# A Helical Minibinder on the Strands of a Tail Fiber Protein

The starting design is a helical minibinder of 67 residues that lays its second and third helices against the β-strands of its target, a tail fiber protein.

Target sequence: MKGLPRSTSRGPLARQDVVKQVVKLNKLPITVNGATGVGFGTAVLGDLPEGNILFLGAVSYVQITKATAAGVQDTFDGDYSIGSAPTADATLSGSEVDIIASTALGAATAGVSPRARGTNATQVILDNTDGSLELNLNLLIDDANISADSQSLTASGELHIVYSVLGDD

Starting design: SEEFLRRLRRALREAAKTQSPHAVLQLALEMFADRREAREDDGMSDEEIKRLFDRMMEIYEDVIRAQ

Helix 2 makes most of the contacts. Its Leu25, Gln26, Leu29 and Glu30 follow the target strand from Leu56 to Val59, while its Asp34 and Arg36 form salt bridges with target Arg117 and Glu158. From helix 3, Phe53 and Met57 rest on target Lys20 and Val162.

All structures and binding changes described here are computed predictions, not measurements. Each variant is made from, and ranked against, the best design so far, called the incumbent.

## Polar side chains of helix 2

The first variant has threonine in place of Gln26, which lies against target Gly57 and hydrogen-bonds to the backbone of target Ala58. It ranks far lower than the starting design. No reliable placement on the target emerges, but threonine is probably too short to reach that backbone, and its β-branched shape is less suited to a helix.

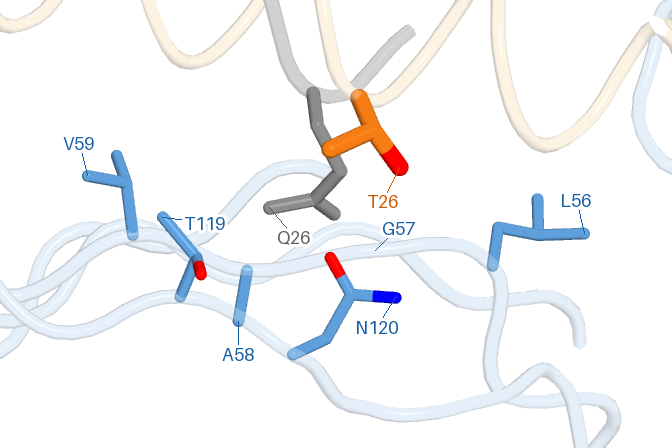
Threonine in place of Gln26 near target Gly57, Ala58 and Asn120, with the old side chain gray, the new one orange and target residues blue. These views use one predicted model apiece and draw its polar contacts as dashes; a bond that most other predictions lack is treated as absent in the text.

Alanine in place of Glu37 shortens a side chain that touches target Tyr61 and Arg115. The variant ranks lower, and its position on the target is uncertain. A methyl group presumably covers less of the tyrosine and offers no charge to complement the arginine.

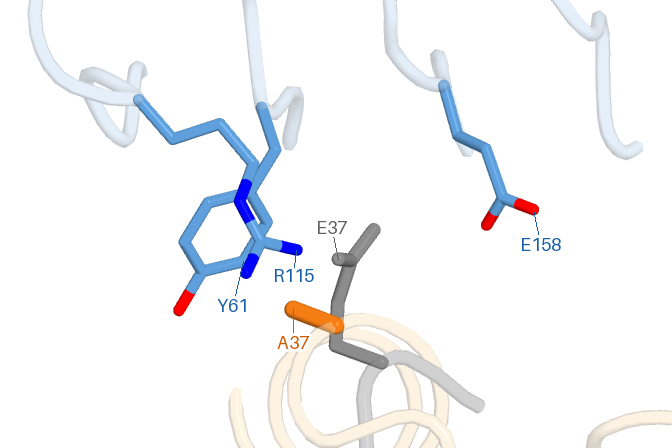
Alanine in place of Glu37, beside target Tyr61, Arg115 and Glu158.

Leucine in place of the same Glu37 comes together with glutamine in place of Glu30, which rests on target Val59. This pair ranks far lower and yields no dependable complex. Removing two negative charges near target Arg115 and Arg117 is a plausible cause, although the share of each substitution is unknown.

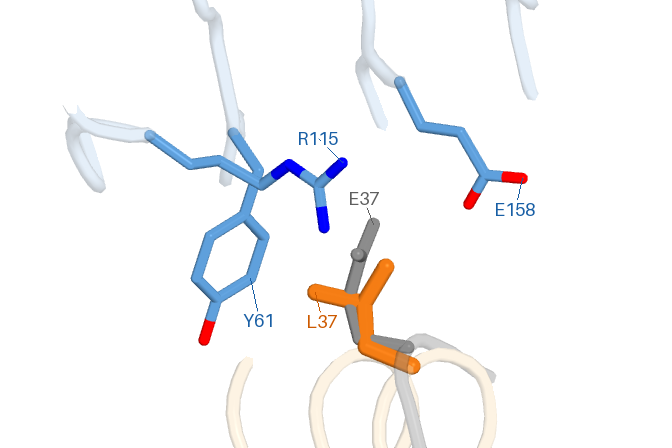
Leucine in place of Glu37, overlaid on the earlier design's pose, with target Tyr61, Arg115 and Glu158.

## The binder's loop and C-terminus

Histidine in place of Arg39 and asparagine in place of Gln67 alter two loop residues, neither in regular contact with the target. The variant ranks higher and becomes the incumbent. The new residues also lack lasting contacts in this model, but binder Asp54 gains a salt bridge to target Lys20, and binder Glu30 shifts from target Val59 to Thr119. The contacts give no direct explanation, and neither substitution can be credited alone.

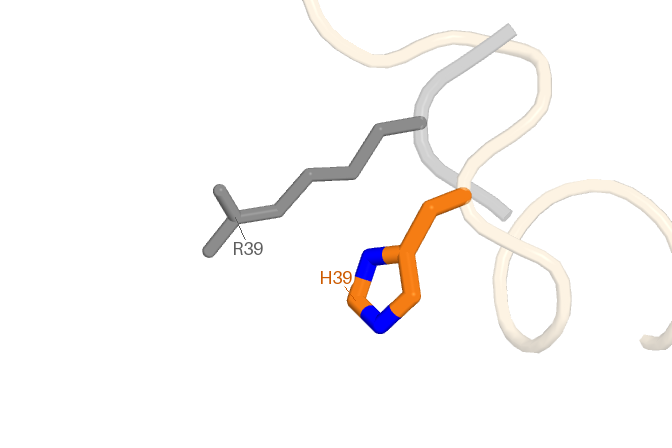
Histidine in place of Arg39, with no target residue near enough to be drawn.

## The middle of helix 2

Glycine in place of Phe32 removes the ring that lies against target His160. The result ranks far below the incumbent, with no well-defined binding mode. Glycine likely both leaves the histidine uncovered and loosens the helix through its flexible backbone.

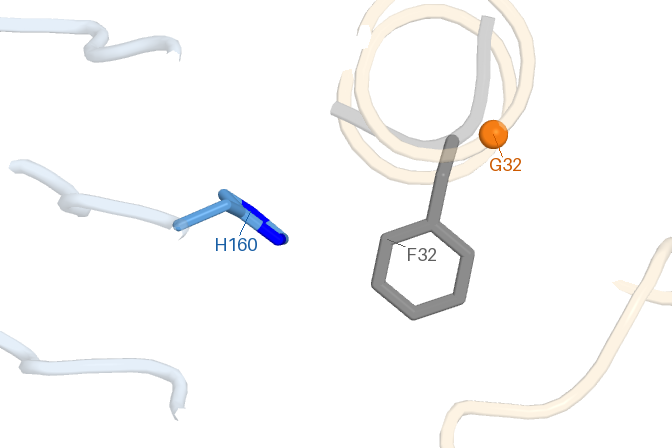
Glycine in place of Phe32, opposite target His160.

Another variant puts glutamine in place of Phe32, again facing target His160, and glycine in place of Ala33, which touches target Tyr61. It too ranks far lower and cannot be placed with confidence. A flexible amide may be a poor replacement for a flat aromatic surface, though the glycine could also contribute.

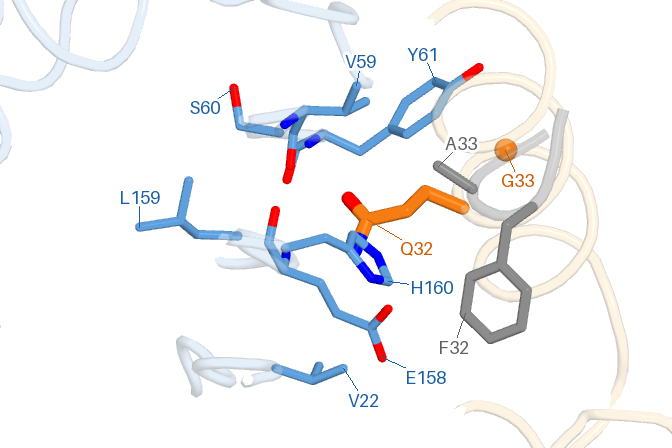
Glutamine in place of Phe32 and glycine in place of Ala33, overlaid on the earlier design's pose, near target Val22, Tyr61 and His160.

Phenylalanine in place of Leu29 enlarges the residue that sits over target Gly57, Ala58 and Val59. The ranking falls far lower, and the predicted arrangement is unreliable. The small side chains of this strand let a helix approach closely, so a rigid ring may not fit where leucine does.

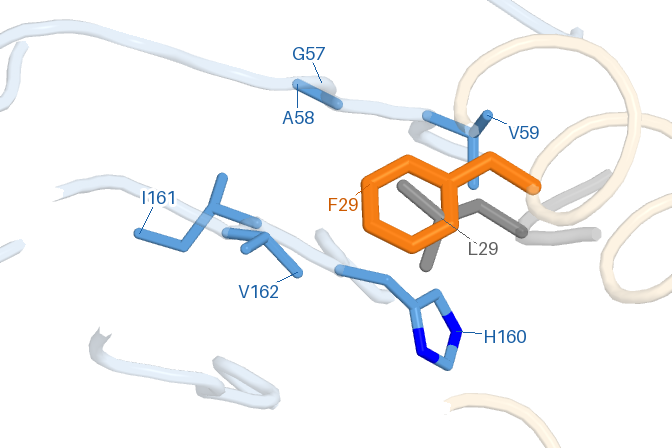
Phenylalanine in place of Leu29, among target Gly57, Ala58, Val59 and Val162.

## Helix 3 beside the target strand

Glutamine in place of Lys50 changes a residue that only grazes target Lys20. This variant ranks far higher and takes over as the incumbent. Gln50 hydrogen-bonds to the backbone of target Lys20 and Val22. Elsewhere, binder Phe32 gains contact with target Val22 and binder Arg36 with target Tyr61, while some other helix 2 contacts lapse. An amide can both donate and accept hydrogen bonds, which probably suits it to the exposed backbone of a strand. Removing a positive charge beside the target lysine may help as well.

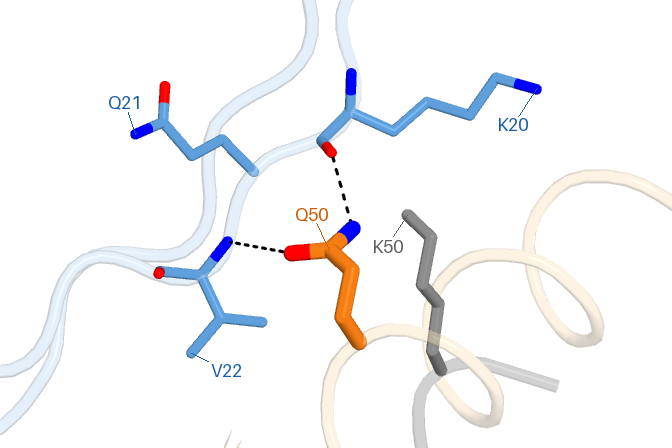
Glutamine in place of Lys50, alongside target Lys20, Gln21 and Val22.

## Around target Ala58 and Val59

In this incumbent, Glu30 touches target Val59 and forms a salt bridge with target Arg117. With tyrosine in place of Glu30, the design ranks far lower. No trustworthy complex is predicted, but tyrosine cannot keep the charge pair, and its ring may crowd the strand.

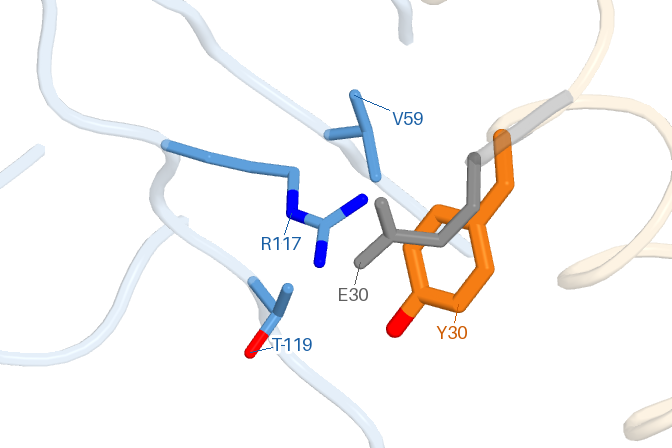
Tyrosine in place of Glu30, near target Val59, Arg117 and Thr119.

Arginine in place of Gln26 replaces the side chain bonded to the backbone of target Ala58. The variant ranks about level with the incumbent and is not carried forward. Arg26 bonds instead to the backbone of target Asn120, while binder His22 loses its bond to that residue and binder Glu37 its salt bridge to target Arg115. Taken with the threonine result, this suggests that the position needs a polar side chain long enough to reach the target backbone.

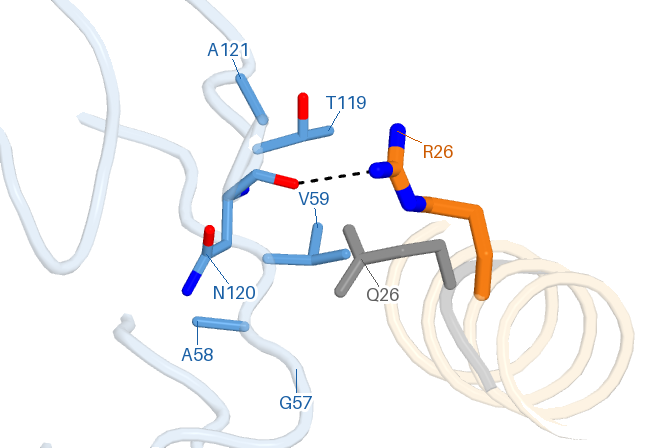
Arginine in place of Gln26, with target Ala58, Thr119, Asn120 and Ala121.

Tryptophan in place of Leu29, over target Gly57 to Val59, is combined with tryptophan in place of Glu61, which merely brushes target Lys20. Together they rank far lower, leaving the binder without a clear position. Excess bulk at position 29 would agree with the phenylalanine result, but an effect of Trp61 cannot be excluded.

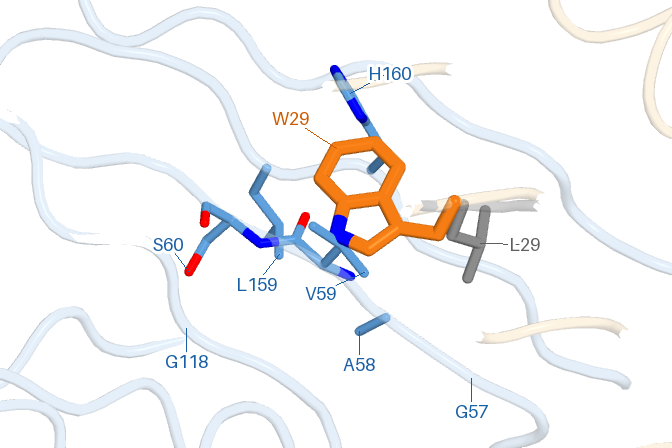
Tryptophan in place of Leu29, overlaid on the earlier design's pose, near target Gly57, Ala58, Val59 and His160.

## Nonpolar positions on helices 2 and 3

Alanine in place of Met56 trims a helix 3 residue that has no consistent contact with the target. The variant ranks higher and is the new incumbent. Ala56 likewise stays out of the interface, and the unchanged contacts do not explain the gain. Alanine's preference for helices, or altered packing within the binder, could play a part.

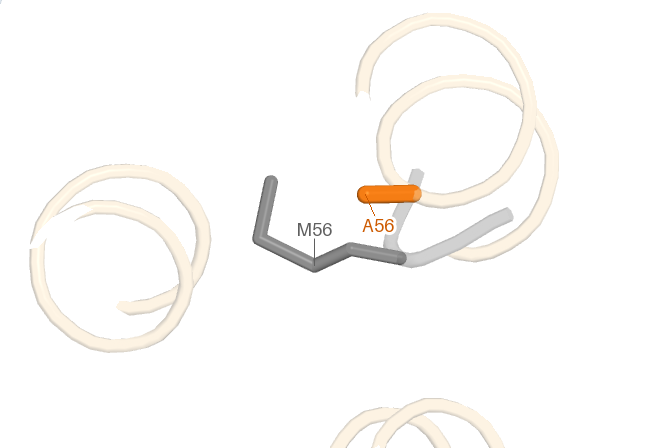
Alanine in place of Met56, with no target residue close enough to show.

Glycine in place of Ala33, now on its own, takes away the methyl group that meets target Tyr61. This design ranks lower. Gly33 only skims target Tyr61 and His160, and although contacts form elsewhere, binder Phe32 parts from target Val22 and binder Arg36 from target Tyr61. The methyl group seems to help seat this stretch of helix, and probably stiffens it too.

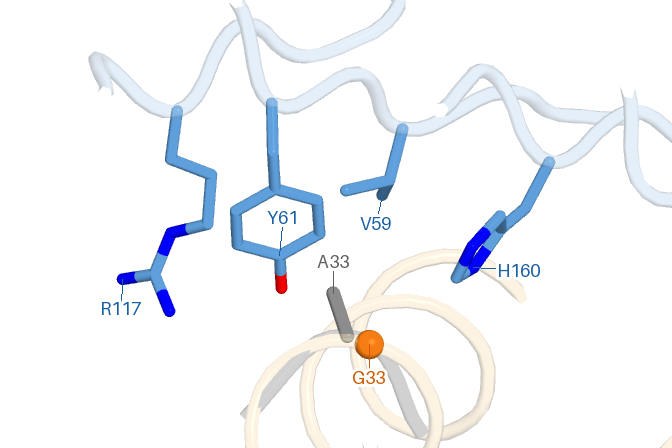
Glycine in place of Ala33, facing target Val59, Tyr61, Arg117 and His160.

Tryptophan in place of Ile49 puts an indole where an aliphatic side chain rests on target Val22. It ranks far below the incumbent. Despite its size, Trp49 makes no sustained contact with the target. Binder Phe32 also leaves target Val22, and binder Glu37 loses a salt bridge to target Arg117. The ring apparently cannot occupy the isoleucine's space, and new contacts along helix 2 do not compensate.

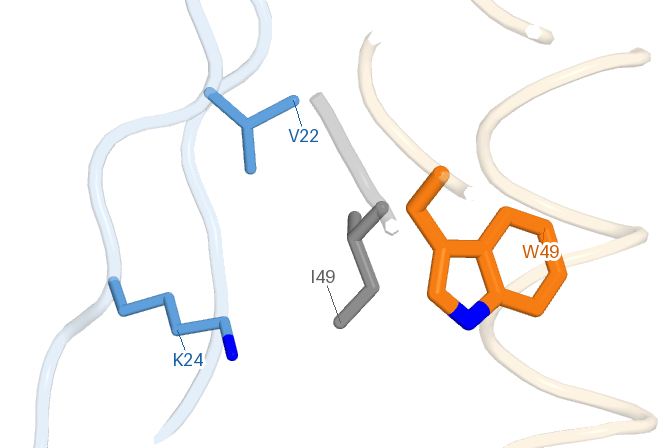
Tryptophan in place of Ile49, next to target Val22 and Lys24.

## Acidic side chains of the binder

One variant carries aspartate in place of Glu30, the partner of target Val59 and Arg117, and aspartate in place of Glu61, which now has no stable target contact. Its rank is essentially unchanged, so the incumbent stays. Asp30 keeps the salt bridge to target Arg117, while Asp61 meets target Gly11 to Leu13 and bonds to the backbone of target Leu13 and Ala14. Binder Met57 loses target Val162. Charge may matter more than length at position 30, although the two substitutions could be offsetting each other.

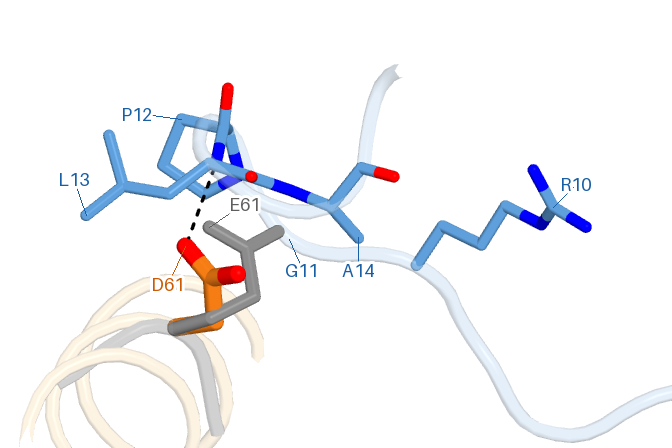
Aspartate in place of Glu61, beside the target segment from Arg10 to Ala14.

Tryptophan in place of Glu37 replaces a residue that lies against target Tyr61 and Arg115 and forms salt bridges with target Arg115 and Arg117. The variant ranks far lower. Trp37 still touches the tyrosine and Arg115, but the salt bridges are gone, as are the contacts of binder Phe32 with target Val22 and binder Arg36 with target Tyr61. In keeping with the alanine and leucine variants, nonpolar surface appears unable to replace the charge.

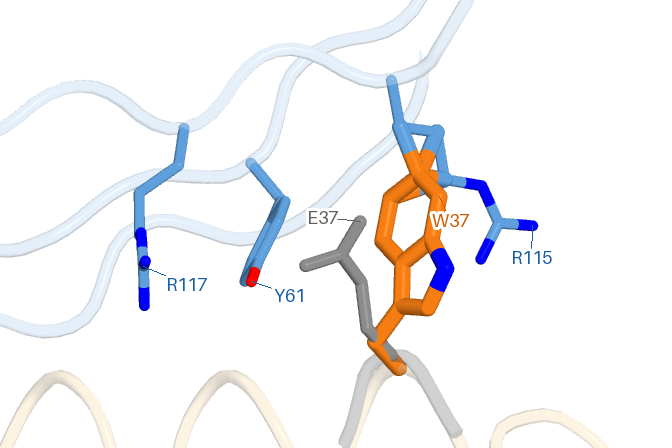
Tryptophan in place of Glu37, with target Tyr61, Arg115 and Arg117.

## The interface as a whole

The best design of the series carries histidine in place of Arg39, glutamine in place of Lys50, alanine in place of Met56 and asparagine in place of Gln67. It ranks far higher than the starting design, and its interface is predicted with confidence.

Final design: SEEFLRRLRRALREAAKTQSPHAVLQLALEMFADRREAHEDDGMSDEEIQRLFDRAMEIYEDVIRAN

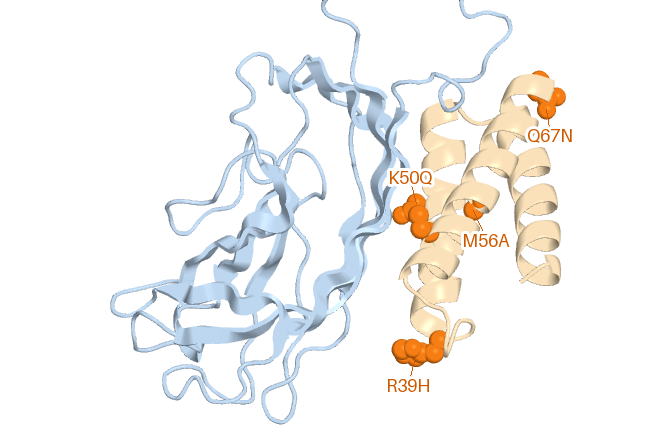
The final complex, with the target pale blue, the binder pale orange and the side chains that differ from the start as orange spheres.

The predictions favor a binder that covers the target's strands with closely fitted nonpolar side chains. Leucine at position 29 lies over target Gly57 to Val59, phenylalanine at 32 meets target Val22 and His160, alanine at 33 touches target Tyr61, and isoleucine at 49 rests on target Val22.

Around this patch, they favor polar side chains that reach the target backbone: glutamine at 50, and either glutamine or arginine at 26. Acidic residues at 30 and 37 complement target Arg115 and Arg117. Binder Asp34, Arg36 and Asp46 form further modelled salt bridges, and His39 hydrogen-bonds to target Arg115 in the final model, but no variant isolates their value. Away from the interface, alanine is preferred to methionine at 56.

The same predictions argue against aromatic bulk at 29 or 49, glycine at 32 or 33, a short branched residue at 26, lysine at 50, and the loss of negative charge opposite the target's arginines.